# Antibody side chains at an acidic site on a lipocalin-like protein

A surface rich in carboxylates poses a chemical problem for a binder. Acidic groups offer salt bridges and hydrogen bonds, but they are costly to strip of water, and any nonpolar side chains between them call for different partners. The site examined here, on a lipocalin-like domain-containing protein from Bacteroidota, mixed aspartates and glutamates with leucines and small polar residues. All structures were computed, and each change in binding reflects a model's assessment of the predicted interface, not a measurement.

Target sequence: MKKSFFSLPLLLAALSFTACKKDPTFEERIVGEWRSVNVKLNDNDVTSYFSLDLELQSDKDFKATLNTVNLVTGKSETTNPRGEWEADNASQEFDLTYSDTGETETYEVLEFTGEEMIVETLQGNDIIEITFERVDE

Starting antibody Fv: VH: EVQLVQSGAEVKKPGESLKISCKGSGYTSDYVIMGWVRQMPGKGLEWMGFIKPRSLRTNYAPSFQGQVTISADKSISTAYLQWSSLKASDTAMYYCARHERGEKGSAFESWGQGTLVTVSS VL: DIQMTQSPSSLSASVGDRVTITCRASQSVSNKLAWYQQKPGKAPKLLIYAASSLQSGVPSRFSGSGSGTDFTLTISSLQPEDFATYYCQQSYEAPLTFGQGTKVEIK

Computed backbone of the complex, before any changes:
């Protein structure tokens, strides 16, 4: 019985390019464009009143589009906040620092599949949970 | 200057409960996790787990899951490590350590002085 | 879990010697690697963060290098106060595991 083939293990090692590629960090994995598909305020679904598109750029800038509905007036508003972001690998959190106010909001990533990201932020005593889907393109 | 001050040494019997504390001072609210580390007599450092004081979520190393409880005060200035029933094998030095957000690459730059727990009958 | 293996487990050296300690991770941890010094009876002290960045107040004779799986702590000229045990720790993913330690003894 004879296995006669080229050095396939050696050829596969040569083709893998594993020496030049690193496992991505949490910071690297969350880079991209994210669209909110579910928003909860203190476990109540408020998706109809709030949507957020968030772009986390590899240069640490962010851009966002926030759509809100004022419950008193019924008026819809769109804003385009921007600024810088930072991530912390050990805690699985990221911060958005807004260019216009200098204020920082912290988001904890509760679940991450690569295509979906569930995050939580605390605003005073309020708990806001956002389910993001990665925007293809 | 960030200081972590731990509660004093404890001498206990097997089966007793215990809660030790780690109080932070001199910080600005930017820390992201508080960790606990065990060092058995003559042995190396063992990572036990952490708490995120902002959200109170915890993460345990597998060998400590279900063996201890990590918690924090709502003021987020004090973290706790707790046993419901101590064993002689829990005899060790216990350190708290704080990871601060920023450019430290998830390193623990602030450490408590340690709490010696002795469990013997 | 990511295992961290330090080498050697102990060493003896003279004042003025160059000392090198290695740390190997069981999988890539990027640059999420820290080095700590622990003297007898004392809490650990951060020396190096992010693989190669020197912590404030740490003497410049300490340096770190490496990324991915292989890391090195170097003491360029060993001093009497460097008699201690040194630990690496990865912070790439929880649990945030330590190496087993390297004891440095002065001859």
């Amino acid at each position: 019985m004879k296995k006669s083939f080229f050095s396939l293990p050696l050829l596969l090692a040569a083709l893998s390019f594993t020496a030049c590629k690193k496992d991505p960090t949490f910071e690297e994995r969350i880079v991209g464009e994210w669209r909110s598909v579910n928003v909860k305020l203190n476990d109540n679904d408020v998706t109809s009143y709030f949507s957020l598109d968030l772009e986390l750029q590899s240069d640490k800038d962010f851009k966002a589009t926030l759509n809100t509905v004022n419950l008193v007036t019924g008026k819809s508003e769109t804003t385009n906040p921007r600024g810088e972001w930072e991530a912390d690998n050990a805690s699985q959190e990221f911060d958005l620092t807004y260019s216009d106010t200098g204020e920082t909001e912290t988001y904890e990533v509760l679940e991450f599949t690569g295509e979906e990201m569930i995050v939580e932020t605390l605003q005073g005593n309020d708990i806001i949970e956002i389910t993001f889907e990665r925007v293809d393109e | 200057e960030v200081q972590l001050v731990q509660s004093g040494a404890e001498v206990k019997k097997p089966g007793e409960s215990l809660k030790i504390s780690c109080k932070g001072s001199g910080y600005t609210s930017d820390y992201v996790i508080m960790g606990w580390v065990r060092q058995m007599p003559g042995k190396g450092l063992e990572w036990m787990g952490f708490i995120k004081p902002r959200s109170l979520r915890t993460n345990y190393a597998p060998s400590f899951q279900g063996q201890v409880t990590i918690s924090a005060d709502k003021s987020i200035s004090t973290a706790y490590l707790q046993w419901s029933s101590l064993k002689a094998s829990d005899t060790a030095m216990y350190y708290c350590a704080r990871h601060e957000r920023g450019e430290k690459g998830s390193a623990f730059e602030s450490w408590g002085q340690g709490t010696l727990v002795t469990v013997s009958s | 879990d990511i295992q961290m293996t330090q080498s050697p487990s102990s060493l003896s050296a003279s004042v003025g010697d160059r000392v090198t300690i290695t740390c190997r991770a069981s999988q890539s941890v990027s640059n999420k690697l820290a080095w700590y010094q622990q003297k007898p009876g004392k809490a650990p002290k951060l020396l190096i963060y992010a693989a190669s960045s020197l912590q404030s107040g740490v003497p410049s004779r300490f340096s770190g290098s490496g990324s991915g799986t292989d890391f090195t702590l170097t003491i360029s000229s060993l001093q009497p106060e460097d008699f201690a045990t040194y630990y690496c720790q990865q912070s790439y993913e929880a649990p945030l595991t330590f190496g087993q330690g390297t004891k440095v003894e002065i001859k």

Numbering is sequential along each chain. Antibody residues carry the prefix VH or VL, and all others belong to the target. Each mutant was made from the best design so far and compared with it.

## The antibody loops around D88 to S91

The first mutant, VH I33->P / VL S91->D, gave a large predicted loss. VH I33 in CDR-H1 had rested against target S91, while VL S91 in CDR-L3 had only grazed N89 and A90. The mutant could not be placed reliably on the target. Proline may have distorted its loop, or the aspartate may have been repelled by the acidic surface, but the effects were not separable.

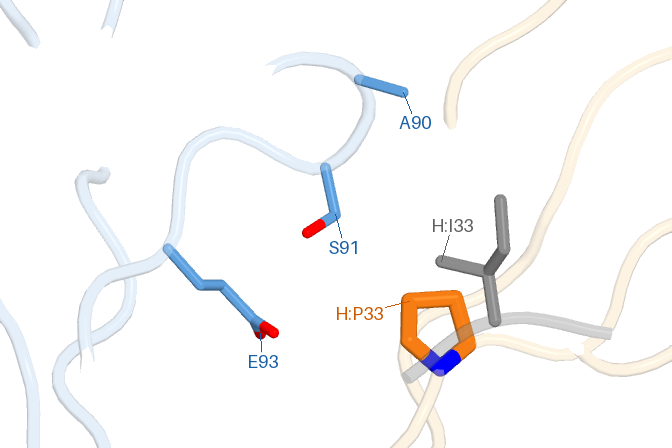
VH I33->P near target A90, S91 and E93, with the old side chain gray, the new one orange and target residues blue. Throughout, dashed lines are the polar contacts of just the one model drawn; the text counts only contacts that most of the models share.

With VH F50->Y / VH S106->K / VL K32->A / VL S91->N, computed binding fell sharply. VH S106 had hydrogen-bonded to D88 and VL K32 had lain against N89, whereas VH F50 and VL S91 had made only glancing contacts around A90. Although the new lysine could in principle have paired with D88, no dependable binding mode emerged.

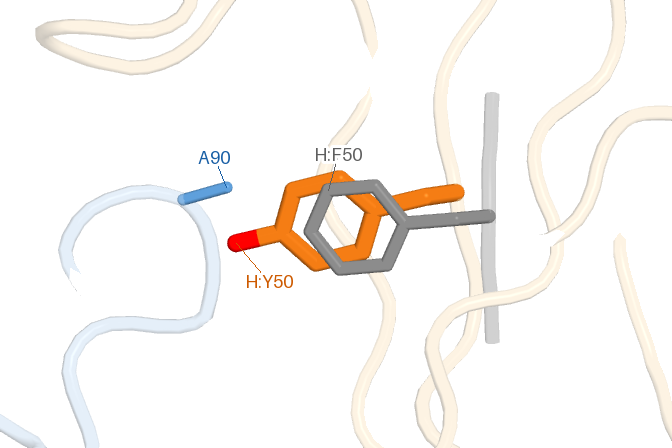
VH F50->Y beside target A90.

VH F50->H / VH R101->G / VH S106->F / VL Y92->F also produced a large predicted loss. Glycine removed the salt bridges from VH R101 to E93 and D95. The phenylalanines lacked the hydroxyls of VH S106, which had bonded to D88, and VL Y92, which had bonded to the P24 backbone. Losing these polar groups plausibly mattered, though the mutant's position on the target was too uncertain to tell.

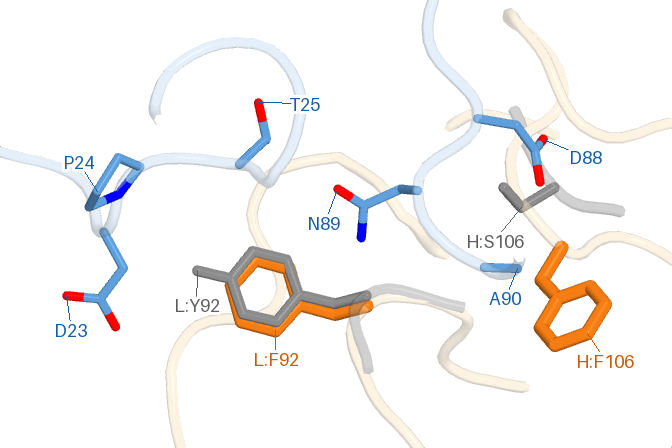
VL Y92->F and VH S106->F, overlaid on the earlier pose, with target D23, P24, T25, D88, N89 and A90.

The single edit VH V32->Y sent computed binding far down. The valine had sat against target S91, and with tyrosine there the complex was no longer well defined. A large aromatic ring probably did not fit the space between CDR-H1 and the target.

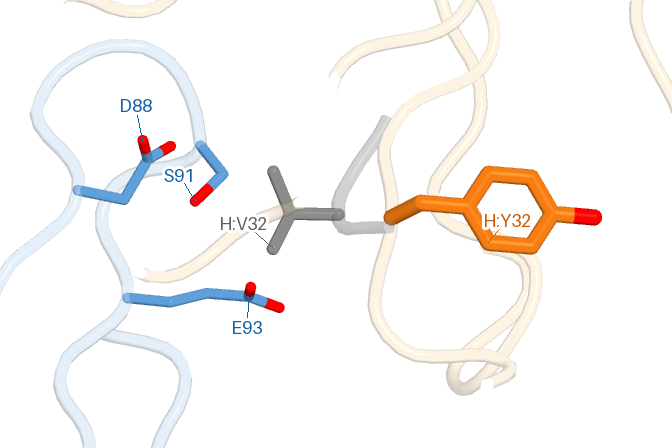
VH V32->Y, overlaid on the earlier pose, with target D88, S91 and E93.

A large predicted loss followed VH V32->S / VH H99->N / VH R101->Y / VH S106->W. These edits replaced a contact with target S91, both the histidine and the serine that bonded to D88, and the arginine that bridged E93 and D95. No clear pose remained. CDR-H3 had become bulkier and less positive, which likely suited the carboxylates poorly.

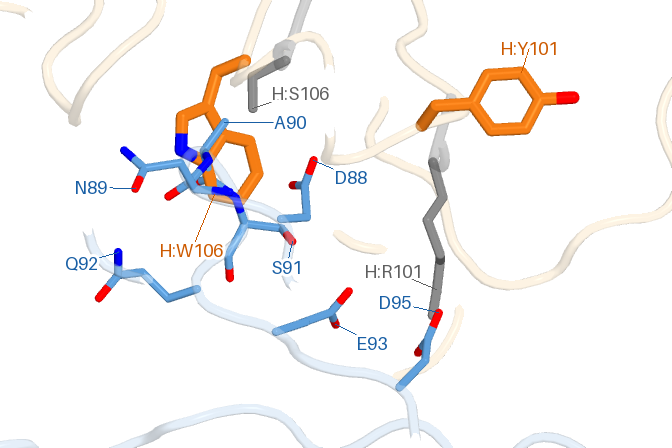
VH R101->Y and VH S106->W, overlaid on the earlier pose, with target D88 through E93 and D95.

For VH V32->F / VH I33->V / VH P53->R / VH H99->K, computed binding again dropped steeply. Both CDR-H1 residues touching target S91 were changed, as was the histidine bonded to D88; VH P53 had made no steady contact. The model found no trustworthy arrangement. The aromatic ring at VH 32 echoed the earlier tyrosine, but any of the edits could have contributed.

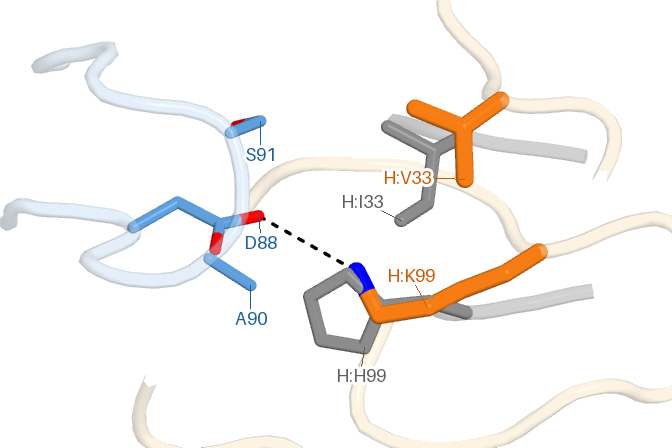
VH H99->K and VH I33->V near target D88, A90 and S91.

VH S106->D alone caused a large predicted loss. It put a carboxylate where a hydroxyl had hydrogen-bonded to D88, and the antibody lost its well-defined placement. Repulsion between the aspartates was the simplest interpretation. None of these mutants was kept, so the starting design remained the best design so far.

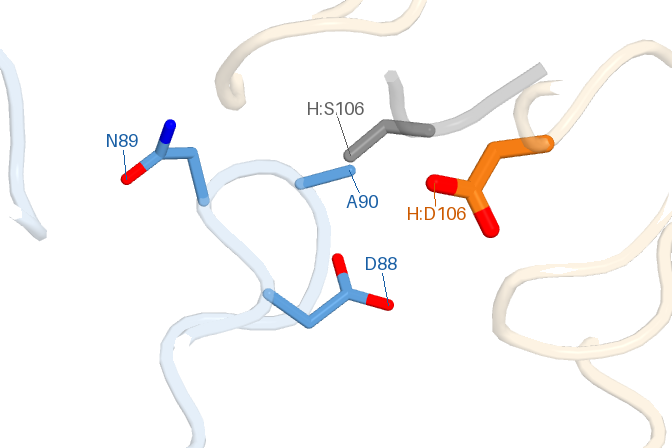
VH S106->D near target D88, N89 and A90.

## The heavy chain across E108, L110 and L122

VH D30->P / VH S55->I / VH H99->K / VH R101->K gave a predicted gain. VH P30 met L122, where the aspartate had made no steady contact. VH I55 traded the serine's hydrogen bond to E108 for close contact with E108 and L110. VH K101 preserved the salt bridges to E93 and D95 and touched T106, while VH K99 had no consistent partner in this model.

Nearby, VH Y31 settled against E108 and L122, VH R57 bonded to the V109 backbone, and VH K52 lost its close fit against target S91. Covering the leucines and removing a negative charge were plausible benefits, although no edit could be credited individually. All were carried forward.

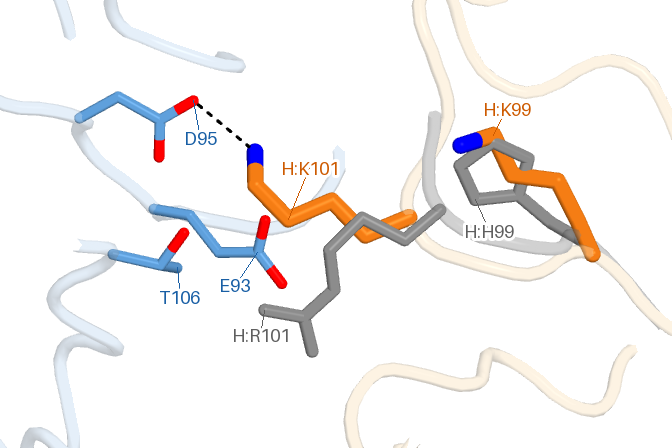
VH R101->K and VH H99->K, with the old binder overlaid on the new pose, near target E93, D95 and T106.

Computed binding went up with VH R57->I, and the edit was retained. In the best design so far, this CDR-H2 arginine had hydrogen-bonded to Q92 and the V109 backbone. The isoleucine merely brushed L110, and VH F50 lost contact with A90, so the contacts did not readily explain the gain. A compact nonpolar residue may have suited the neighborhood of L110 better than a long charged one.

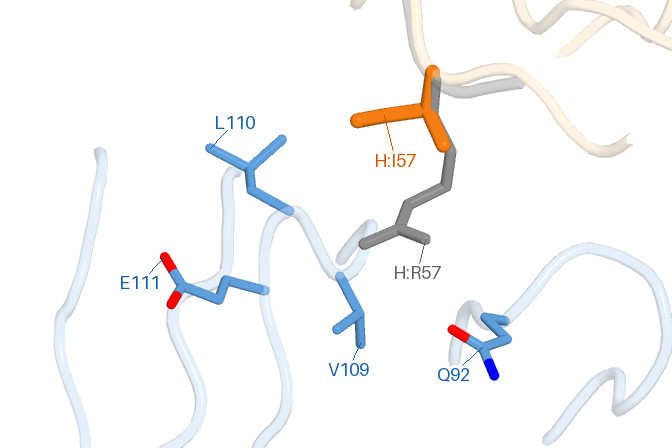
VH R57->I near target Q92, V109, L110 and E111.

VH P30->T / VL L96->P brought a large predicted loss and was discarded. VH P30 had rested on L122, and VL L96 had lightly touched A90. The mutant had no reliable pose. Removing a proline from CDR-H1 and adding one to CDR-L3 could each have altered loop shape.

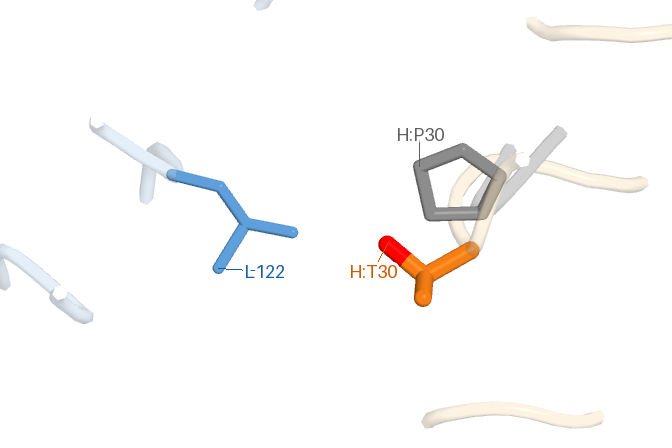
VH P30->T beside target L122.

Computed binding went down with VH T28->N / VH P30->D / VH I55->S / VH S106->R, which was also set aside. VH D30 still touched L122, while VH S55 recovered its hydrogen bond to E108 at the expense of the isoleucine's contact with L110. Neither VH 28 nor VH 106 had a steady partner before or after.

Elsewhere, VH Y31 left T106 and E108, and VH I33 left target S91. New contacts from VH K52 to S91, VH R54 to I127 and VH I57 to L110 evidently did not compensate. The result was consistent with a preference for proline at VH 30 and isoleucine at VH 55, without isolating either.

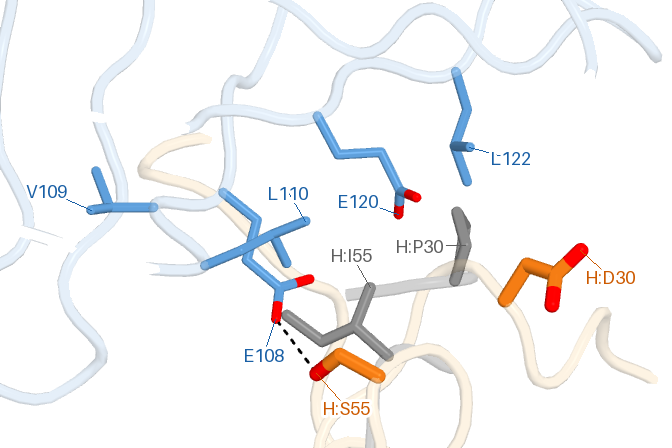
VH I55->S and VH P30->D near target E108, V109, L110, E120 and L122.

## The carboxylates and neighboring loop positions

The mutant VH K99->N / VL Y92->V showed a large predicted loss and was dropped. In the best design so far, VH K99 was by then modelled in a salt bridge with D88, which the neutral asparagine did not replace. VL V92 kept slight contact with N89 and A90 but no longer reached T25. VH I33 also lost target S91, although VH K52 gained it and VH F50 met A90. The missing salt bridge was a likely cause, but the smaller VL side chain may have shared responsibility.

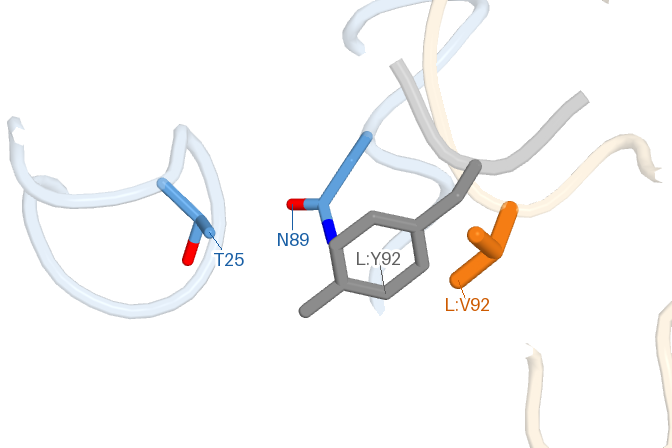
VL Y92->V near target T25 and N89.

VH I33->T / VH R54->K lowered computed binding greatly and was not kept. The threonine only skimmed target S91. VH K54 stayed against L122 but lost the arginine's salt bridges to E108 and E120, and VH K101 lost its own to E93 and D95. This happened even as VH Y31 gained contacts with T121 and the L122 backbone, and VH F50 with S91. Arginine's broad guanidinium group may have spanned the glutamates as lysine could not, though the threonine could also have shifted the interface.

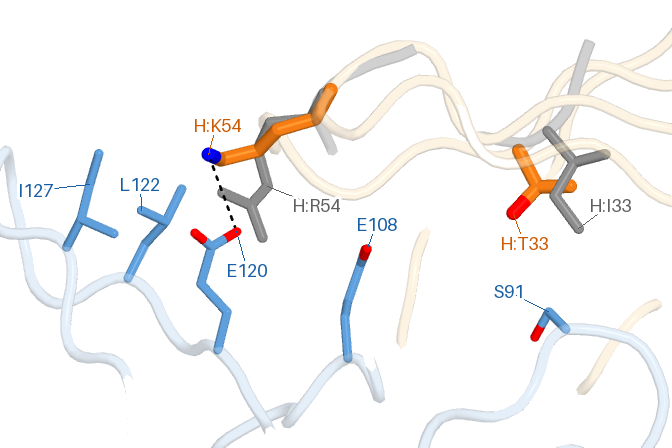
VH R54->K and VH I33->T near target S91, E108, E120, L122 and I127.

Restoring arginine with VH K101->R gave a predicted loss, so the lysine stayed. Both residues formed salt bridges with E93 and D95 and touched T106, and arginine added close contact with E93. The contacts therefore did not account for the result, but this isolated edit showed that the two cations were not interchangeable here.

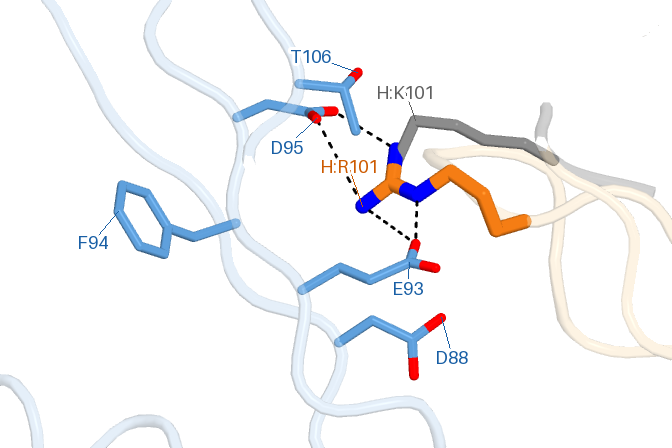
VH K101->R near target D88, E93, F94, D95 and T106.

VH T28->I / VH P53->M yielded a predicted gain, and both edits were kept. Neither position, in CDR-H1 and CDR-H2 respectively, had steady target contact before or after. Any benefit was presumably indirect, perhaps through the shape of the loops carrying VH P30 and VH R54.

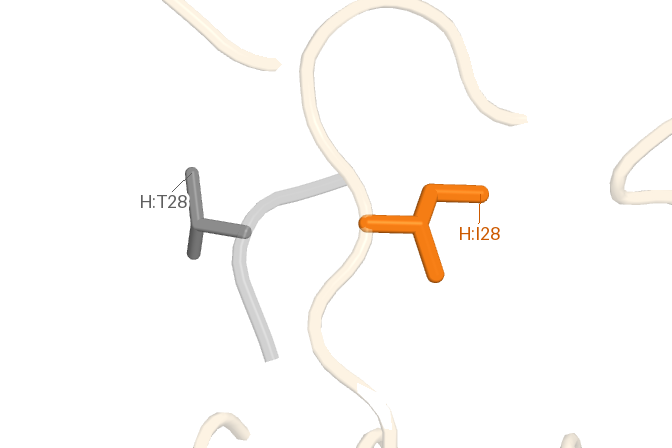
VH T28->I, with no target residue close enough to be drawn.

## The interface as a whole

That last mutant was the best design overall, with a confidently modelled interface and a large predicted gain over the start. It carried VH T28->I / VH D30->P / VH P53->M / VH S55->I / VH R57->I / VH H99->K / VH R101->K, with VL unchanged.

Final antibody Fv: VH: EVQLVQSGAEVKKPGESLKISCKGSGYISPYVIMGWVRQMPGKGLEWMGFIKMRILITNYAPSFQGQVTISADKSISTAYLQWSSLKASDTAMYYCARKEKGEKGSAFESWGQGTLVTVSS VL: DIQMTQSPSSLSASVGDRVTITCRASQSVSNKLAWYQQKPGKAPKLLIYAASSLQSGVPSRFSGSGSGTDFTLTISSLQPEDFATYYCQQSYEAPLTFGQGTKVEIK

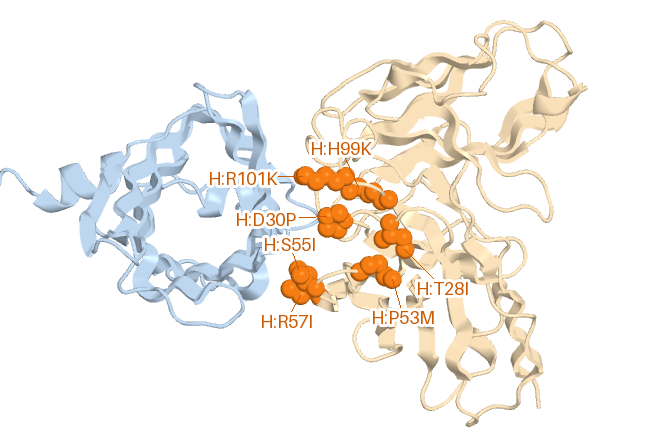
The final complex, with the target pale blue, the binder pale orange and side chains that differ from the start shown as orange spheres.

The predictions favored an interface carried mainly by VH, with cations matched to particular carboxylates. VH K99 paired with D88, VH K101 with E93 and D95, and VH R54 with E108 and E120. VH K52 bridged E93 and E108 while bonding to the target S91 backbone. Lysine was preferred to arginine at VH 101, whereas arginine appeared preferable at VH 54, on evidence from a combined edit.

Around these charges, the predictions favored largely nonpolar side chains: VH P30 on L122, VH Y31 against T106 and E108, VH I33 on target S91, and VH I55 and VH I57 over L110. At the edge, VL Q27 and VL Y92 touched K22 and T25. The clearest things to avoid were tyrosine at VH 32 and aspartate at VH 106, with combined edits also arguing against neutral replacements at VH 99 and VH 101. Positive charge was not favored everywhere, since beside L110 isoleucine gave better computed binding than arginine.